# A nanobody against a bacterial NH2-acetyltransferase

A phenylalanine ends the chain of this NH2-acetyltransferase from the Terrabacteria group, at the tip of a loop rich in glycine and glutamate. With the neighbouring strands and a helix, that loop made up the site for a ranked series of nanobody variants. All structures and outcomes here came from computed predictions, and none was measured.

Target sequence: MTQDAQVINNEAKNRYEIRLNGQVVGRADYQLEGDTLIFTHTEVEEGHEGQGLGSELVGVALDDARTQGLQVVPACPFVAAFIREHPEYADLVPQEGEGGF

Starting nanobody: EVQVVESGGGLVQPGGSLRLSCAASGFSSNSVILAIGWYRQAPGNQHERVAIIDLFGGTEYPDSVKGRFTISRDNAKNTGYLQMNSLKSEDTAVYYCATRWFLPTGRIEDYWGQGTQVTVSS

The predicted pose of the binder on its target:
Amino acid sequence: MTQDAQVINNEAKNRYEIRLNGQVVGRADYQLEGDTLIFTHTEVEEGHEGQGLGSELVGVALDDARTQGLQVVPACPFVAAFIREHPEYADLVPQEGEGGF
Amino acid sequence: EVQVVESGGGLVQPGGSLRLSCAASGFSSNSVILAIGWYRQAPGNQHERVAIIDLFGGTEYPDSVKGRFTISRDNAKNTGYLQMNSLKSEDTAVYYCATRWFLPTGRIEDYWGQGTQVTVSS
Repeated sequence: MTQDAQVINNEAKNRYEIRLNGQVVGRADYQLEGDTLIFTHTEVEEGHEGQGLGSELVGVALDDARTQGLQVVPACPFVAAFIREHPEYADLVPQEGEGGF
Repeated sequence: EVQVVESGGGLVQPGGSLRLSCAASGFSSNSVILAIGWYRQAPGNQHERVAIIDLFGGTEYPDSVKGRFTISRDNAKNTGYLQMNSLKSEDTAVYYCATRWFLPTGRIEDYWGQGTQVTVSS
């Protein structure tokens, strides 16, 4: 059986969702602060792990953030690890601060 | 409140090694350390950054310590480390850990420890 995974931004719930046949099988929760998406929790439902769904979910979410001109803070271990493995997204993470760090 | 505490300083002979630790505590679960830096200050001098590590493991060192000092971090523990090898008398200083945080409020703030003395002397 062939199924396409779809990633949507569910703004009402402040999360990206990855869906199979209309069913949410994973999510990346966020808080939006100004122009920054803070990813706080990422989860793929039991029975769907190991299929690349989490990576597809986060990859589409980060592509979407870039299209919207948003910065990203990976407060979630999964998103942080994803960016470490995909350094083309590292420029989305804020590095600016006042003062001399 | 957020607290940053250094440990591991002390007296060591030239050519020796020390490992400094920097533990951060008291922050909310949604706070993220964007970078950890180690700075040093000897009497009469300005602060010198001797290592920095970003969230993804990228590091930078000035030439004065490159090849001798190694910074690392343990993201699960919000802890940074500075391994100092081949120490010289010129490395004698108070060493400070600095942490740059993205807070849940959307602010970026820096928190510094109180410092730990490193003395390289025969």

At the start, binder residues A35, I52, A98, R100 and D110 surrounded that phenylalanine, target F101, while binder R49 hydrogen-bonded to its backbone. Binder V32, L55 and F102 lay against the strands, and F56 reached the helix. Each step made several swaps in the template, meaning the best binder up to that point.

1. R100K and I108E altered CDR3, where R100 rested on target G97 and F101, and I108 grazed target P94, E96 and G97. The outcome was a predicted loss of binding, and the template was kept. No reliable pose emerged, though a glutamate near the acidic tail may have been repelled.

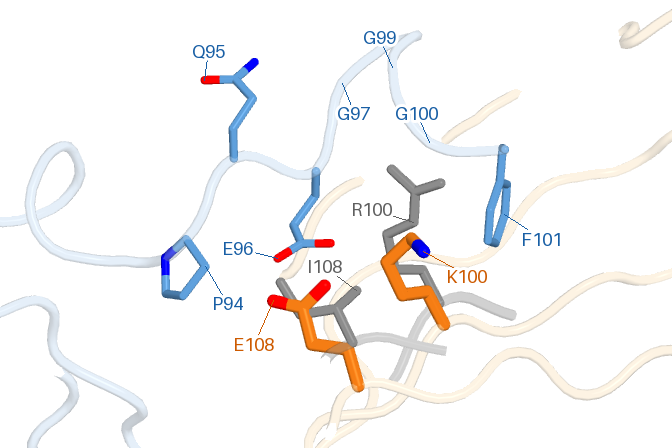
R100K and I108E beside target P94 to G97 and F101, with old side chains gray, new ones orange and target residues blue. Throughout, dashed lines are the polar contacts of just the one model drawn; a bond that most other predictions lack is treated as absent in the text.

2. G37E, F56Q and G106S replaced a ring lying against target I83, R84, A90 and V93, along with glycines that brushed target F101 and E33. The complex was predicted to form less readily, so the swaps were dropped. Its geometry was uncertain, but polar groups probably suited neither the helix's hydrophobic patch nor the surroundings of target F101.

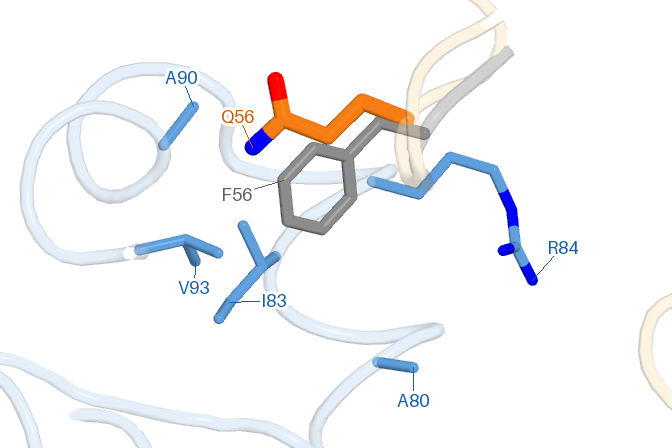
F56Q laid onto the template's pose, near target A80, I83, R84, A90 and V93.

3. G37V, L55I and I108V came next. Binder L55 touched target P74, while G37 and I108 only skimmed the tail. Compared with the template, which stayed, the variant showed essentially no change in predicted affinity. I55 kept the proline contact, and V108 had no steady partner. V37 met target F101 as binder A35 and I52 lost it, suggesting an even trade.

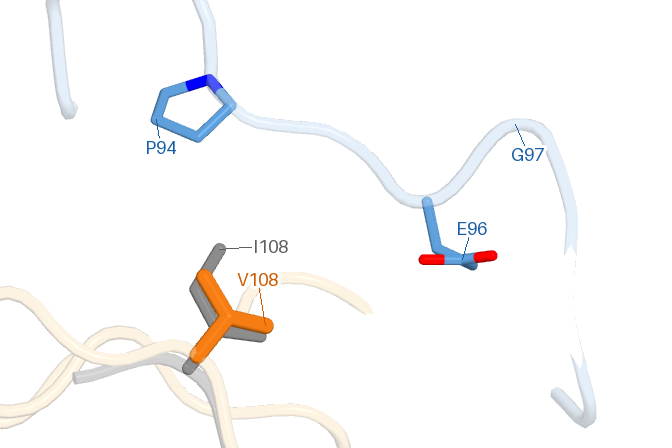
I108V beside target P94, E96 and G97.

4. L34Y, R100G and F102L changed, respectively, a light contact with target V93 and P94, the arginine on the tail, and a ring spanning target T36, I38, V73 and P94. The predicted affinity trailed that of the template, which was retained. The variant could not be placed reliably. Shrinking two well-packed side chains was a plausible cause.

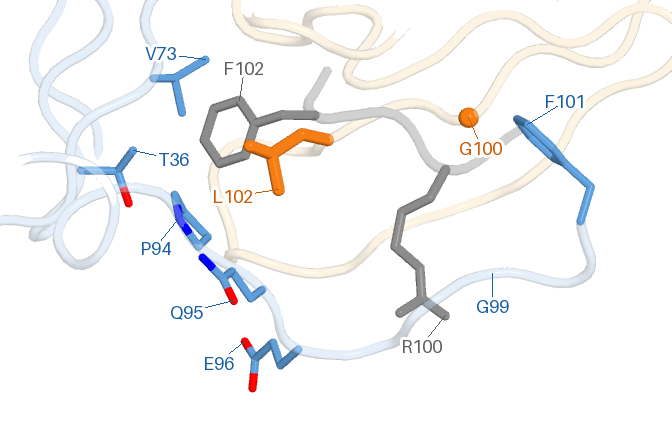
F102L and R100G near target T36, V73, P94 and F101.

5. V32W and I52R replaced a CDR1 valine on target V73 and A75 and a CDR2 isoleucine on target F101. The nanobody was now expected to bind less readily, and neither swap was kept. With no dependable pose, either crowding at the strand or a charge in the hydrophobic pocket remained a possible reason.

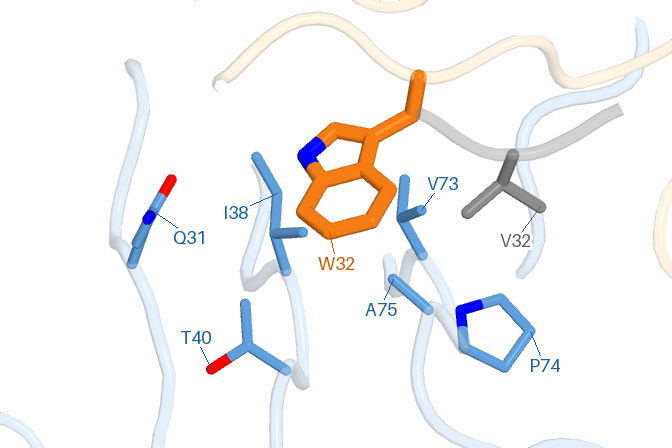
V32W near target Q31, I38, V73 and A75.

6. V32G and R100G removed the side chains touching target V73 and A75 and target G97 and F101. The pair weakened predicted binding and was set aside. The arrangement was unresolved, but glycine presumably gave up packing and loosened both loops.

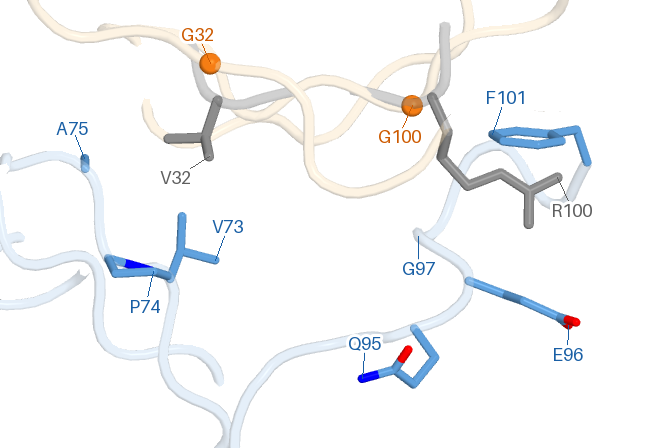
R100G and V32G with target V73, A75, G97 and F101.

7. L55I and G58I altered CDR2, where L55 sat on target P74 and G58 had no lasting contact. The outcome was a predicted gain in binding, and this variant became the template. I55 stayed on the proline and I58 brushed target R84, while binder F56 and I108 settled against target A80 and P94, respectively. The branched side chains may have seated the binder more closely, though neither swap was tested alone.

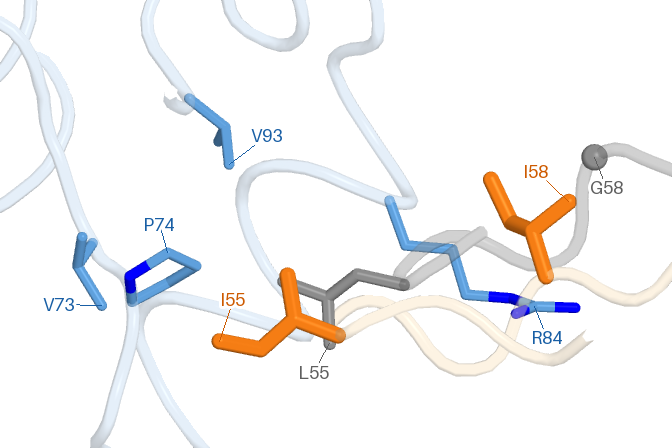
L55I and G58I near target V73, P74, R84 and V93.

8. I108S and D110E changed CDR3 residues resting on target P94 and F101, respectively. The complex was expected to form less readily, so the template stood. E110 still met target F101, whose backbone hydrogen bond passed from binder R49 to R100. S108 had no steady contact, and the lost nonpolar packing on proline may have contributed.

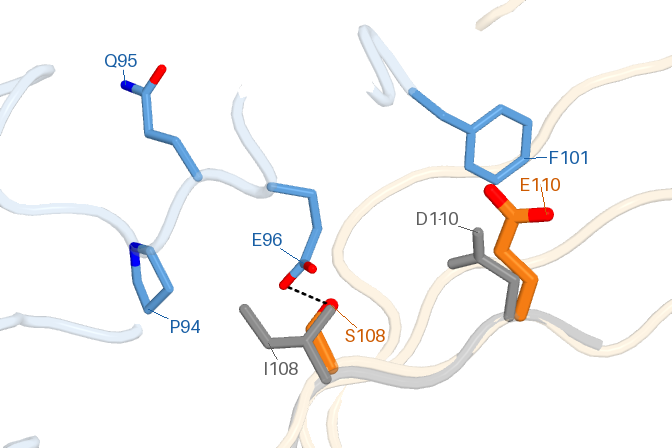
I108S and D110E beside target P94, Q95, E96 and F101.

9. A98V and D110W enlarged two binder residues bordering target F101. Against the template, the variant showed a loss of predicted affinity and was discarded. It had no trustworthy pose, perhaps because the added bulk left too little room for the target's ring.

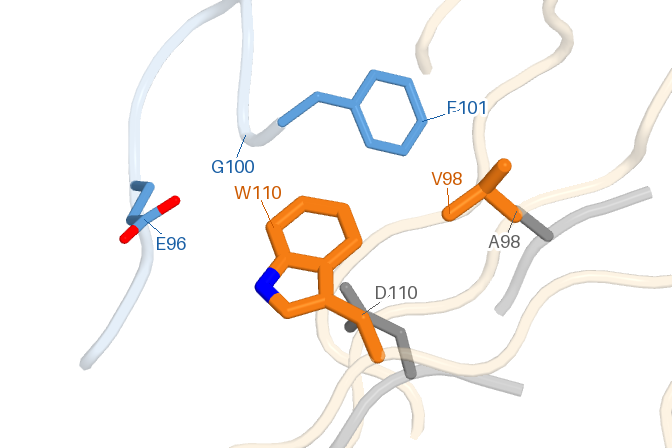
D110W and A98V around target E96, G100 and F101.

10. I55Y and G57Y put tyrosines where I55 touched target P74 and the G57 backbone hydrogen-bonded to target R84. The computed affinity fell far below that of the template, which remained. No clear placement emerged. A ring may have been too large at position 55, or the turn may have needed a backbone shape that favors glycine.

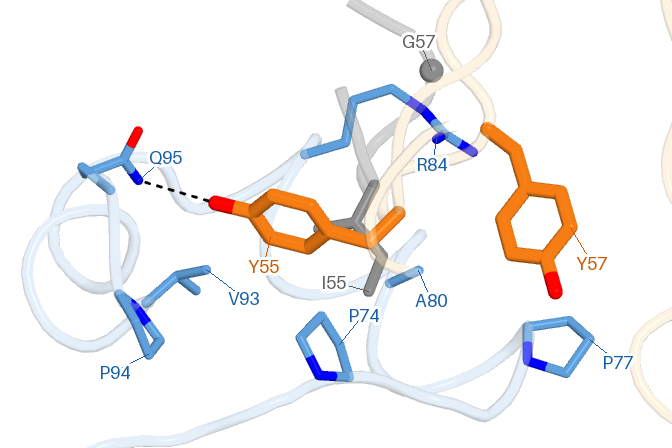
I55Y and G57Y near target P74, A80, R84 and V93.

11. I36L and I108V changed one isoleucine that grazed target F101 and another that lay on target P94. The nanobody was predicted to bind about as before, and the template was unchanged. L36 remained peripheral, and V108 shifted to target G97, apparently an adequate substitute. Binder R49 lost its hydrogen bond without evident cost.

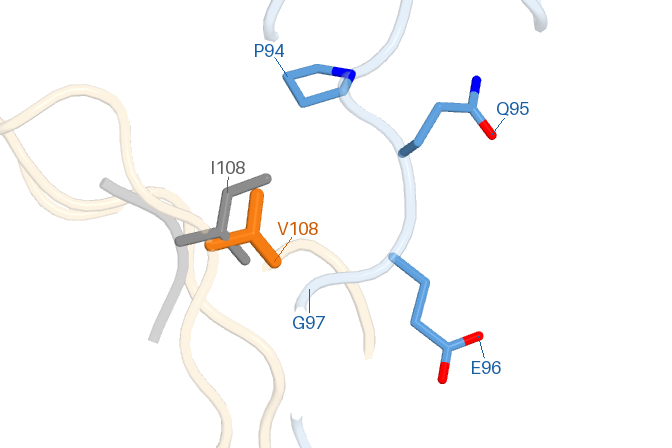
I108V alongside target P94, Q95, E96 and G97.

12. R100K and F102H followed. In this template, R100 lay against target E96 and F101 and formed a salt bridge with the former, while F102 covered target T36, I38, V73 and P94. The swaps weakened modelled binding and were not kept. K100 retained only target F101, H102 retained only target V73, and the hydrogen bond from binder R49 disappeared. Lysine lacks arginine's flat guanidinium group, and histidine is smaller and more polar than phenylalanine, so either may have fitted less well.

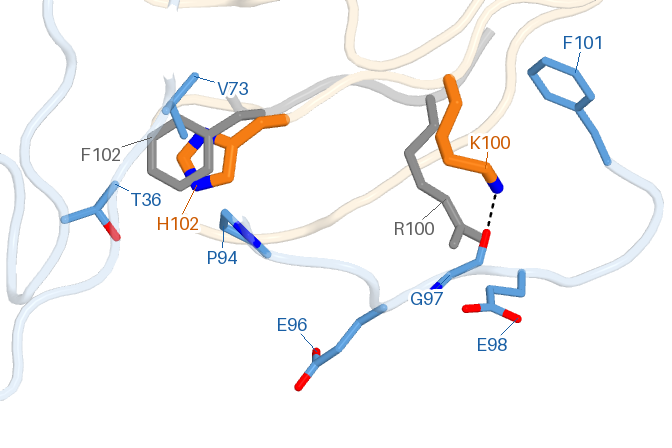
F102H and R100K with target T36, V73, P94, E96 and F101.

13. T99K and R100W replaced a threonine at the edge of target F101 and the arginine paired with target E96. The outcome was a large predicted loss of binding, leaving the template in place. Contacts could not be assigned, but tryptophan cannot form a salt bridge, and the lysine may have disturbed the base of CDR3.

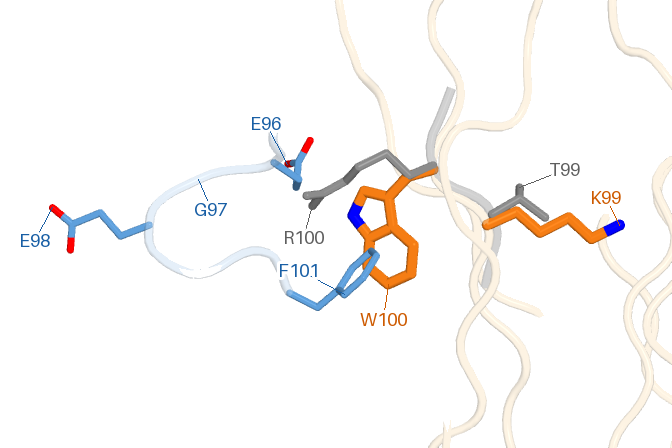
R100W and T99K beside target E96, G97, E98 and F101.

14. G37S and D110R altered a glycine just reaching target F101 and an aspartate pressed against it. The complex was predicted to form far less readily, and the variant was dropped. Its pose was uncertain. Although the tail is acidic, a long, positive side chain near binder R100 may have disrupted the pocket.

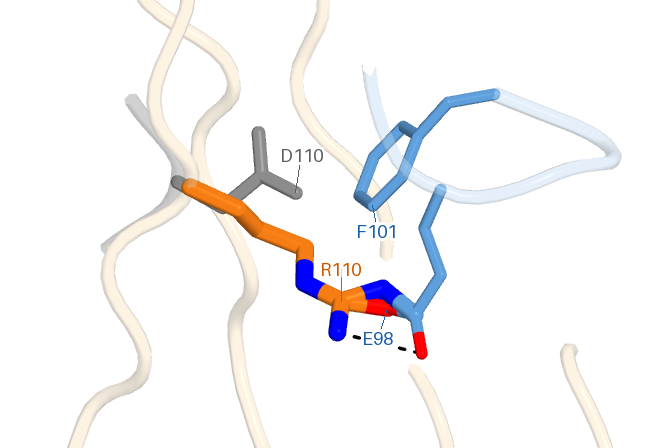
D110R near target E98 and F101.

15. I52P, A98G and D110N all changed binder residues lining the pocket for target F101. Predicted affinity was much lower than for the template, which was retained. No convincing pose was found. Proline could have distorted its strand, while the other swaps removed a methyl group and a charge.

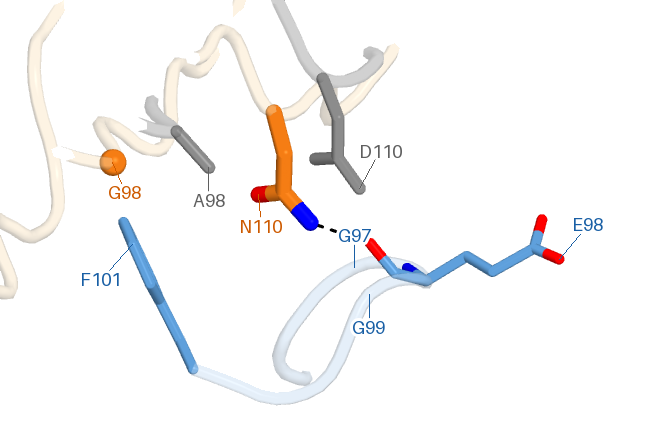
D110N and A98G beside target G97, E98, G99 and F101.

16. F56L, I58G and P104G came together. F56 lay on target A80, I83 and V93, I58 brushed target R84, and P104 grazed target E33. The predicted affinity far exceeded that of the template, and all three swaps were carried forward. L56 kept target A80, I83 and a backbone hydrogen bond to R84 but left V93, and binder D110 lost its packing on target F101. These contacts did not explain the gain, though a more flexible CDR3 or an easier fit at the helix might have contributed.

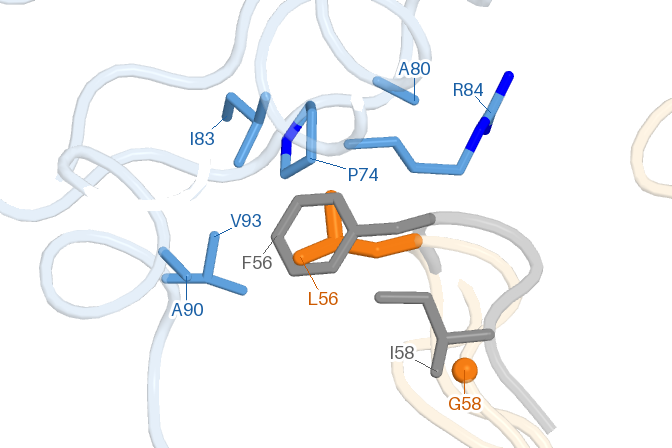
F56L and I58G near target A80, I83, R84 and V93.

17. G58I and T105G replaced a glycine with no steady partner and a threonine that skimmed target E33. The nanobody was now predicted to bind more readily and became the template. I58 again brushed target R84, the G105 backbone hydrogen-bonded to target E33, and binder D110 returned to target F101. Glycine may have let the loop approach the glutamate, but its share could not be separated from that of I58.

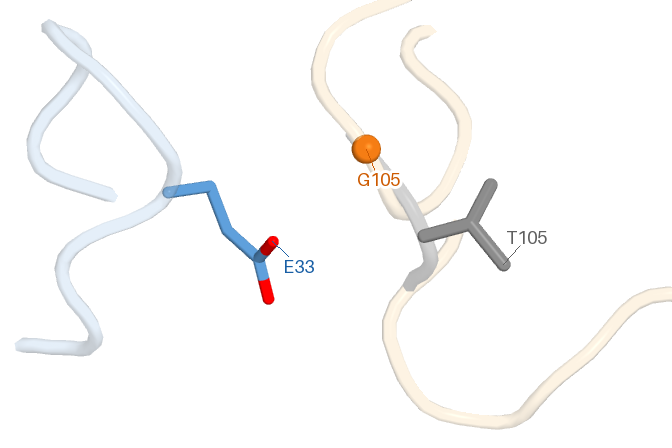
T105G beside target E33.

The variant from step 17 was the best overall, with predicted binding far better than at the start. It carried L55I, F56L, G58I, P104G and T105G, and its interface was modelled with confidence.

Final nanobody: EVQVVESGGGLVQPGGSLRLSCAASGFSSNSVILAIGWYRQAPGNQHERVAIIDILGITEYPDSVKGRFTISRDNAKNTGYLQMNSLKSEDTAVYYCATRWFLGGGRIEDYWGQGTQVTVSS

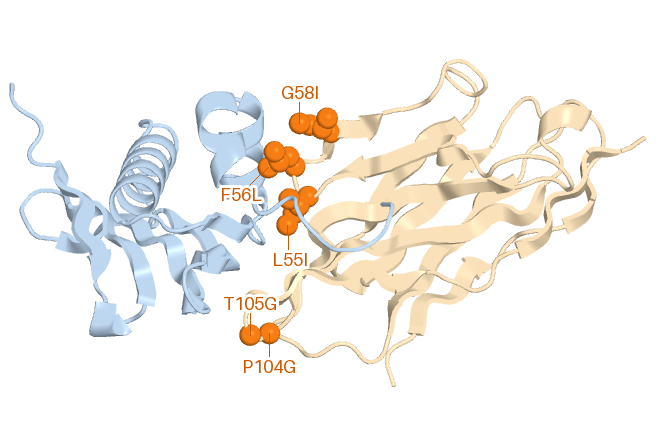
The final complex, with the target pale blue, the binder pale orange and side chains that differ from the start as orange spheres.

The predictions favored a binder that enclosed target F101 with small residues at 35 and 98, isoleucine at 52, arginine at 100 and aspartate at 110. They also favored compact hydrophobic side chains at 32 and 55 against target V73 to A75, phenylalanine at 102 across the strands, and an aliphatic residue at 108 along the tail. The best combination set binder L56 and I58 by the helix and glycines at 104 and 105 near target E33.

Because swaps came in groups, the cautions apply to combinations. The predictions disfavored variants that brought large side chains or new charges around target F101, replaced binder R100 or F102, put polar residues at 56 or 108, or placed large rings at 32, 55 and 57.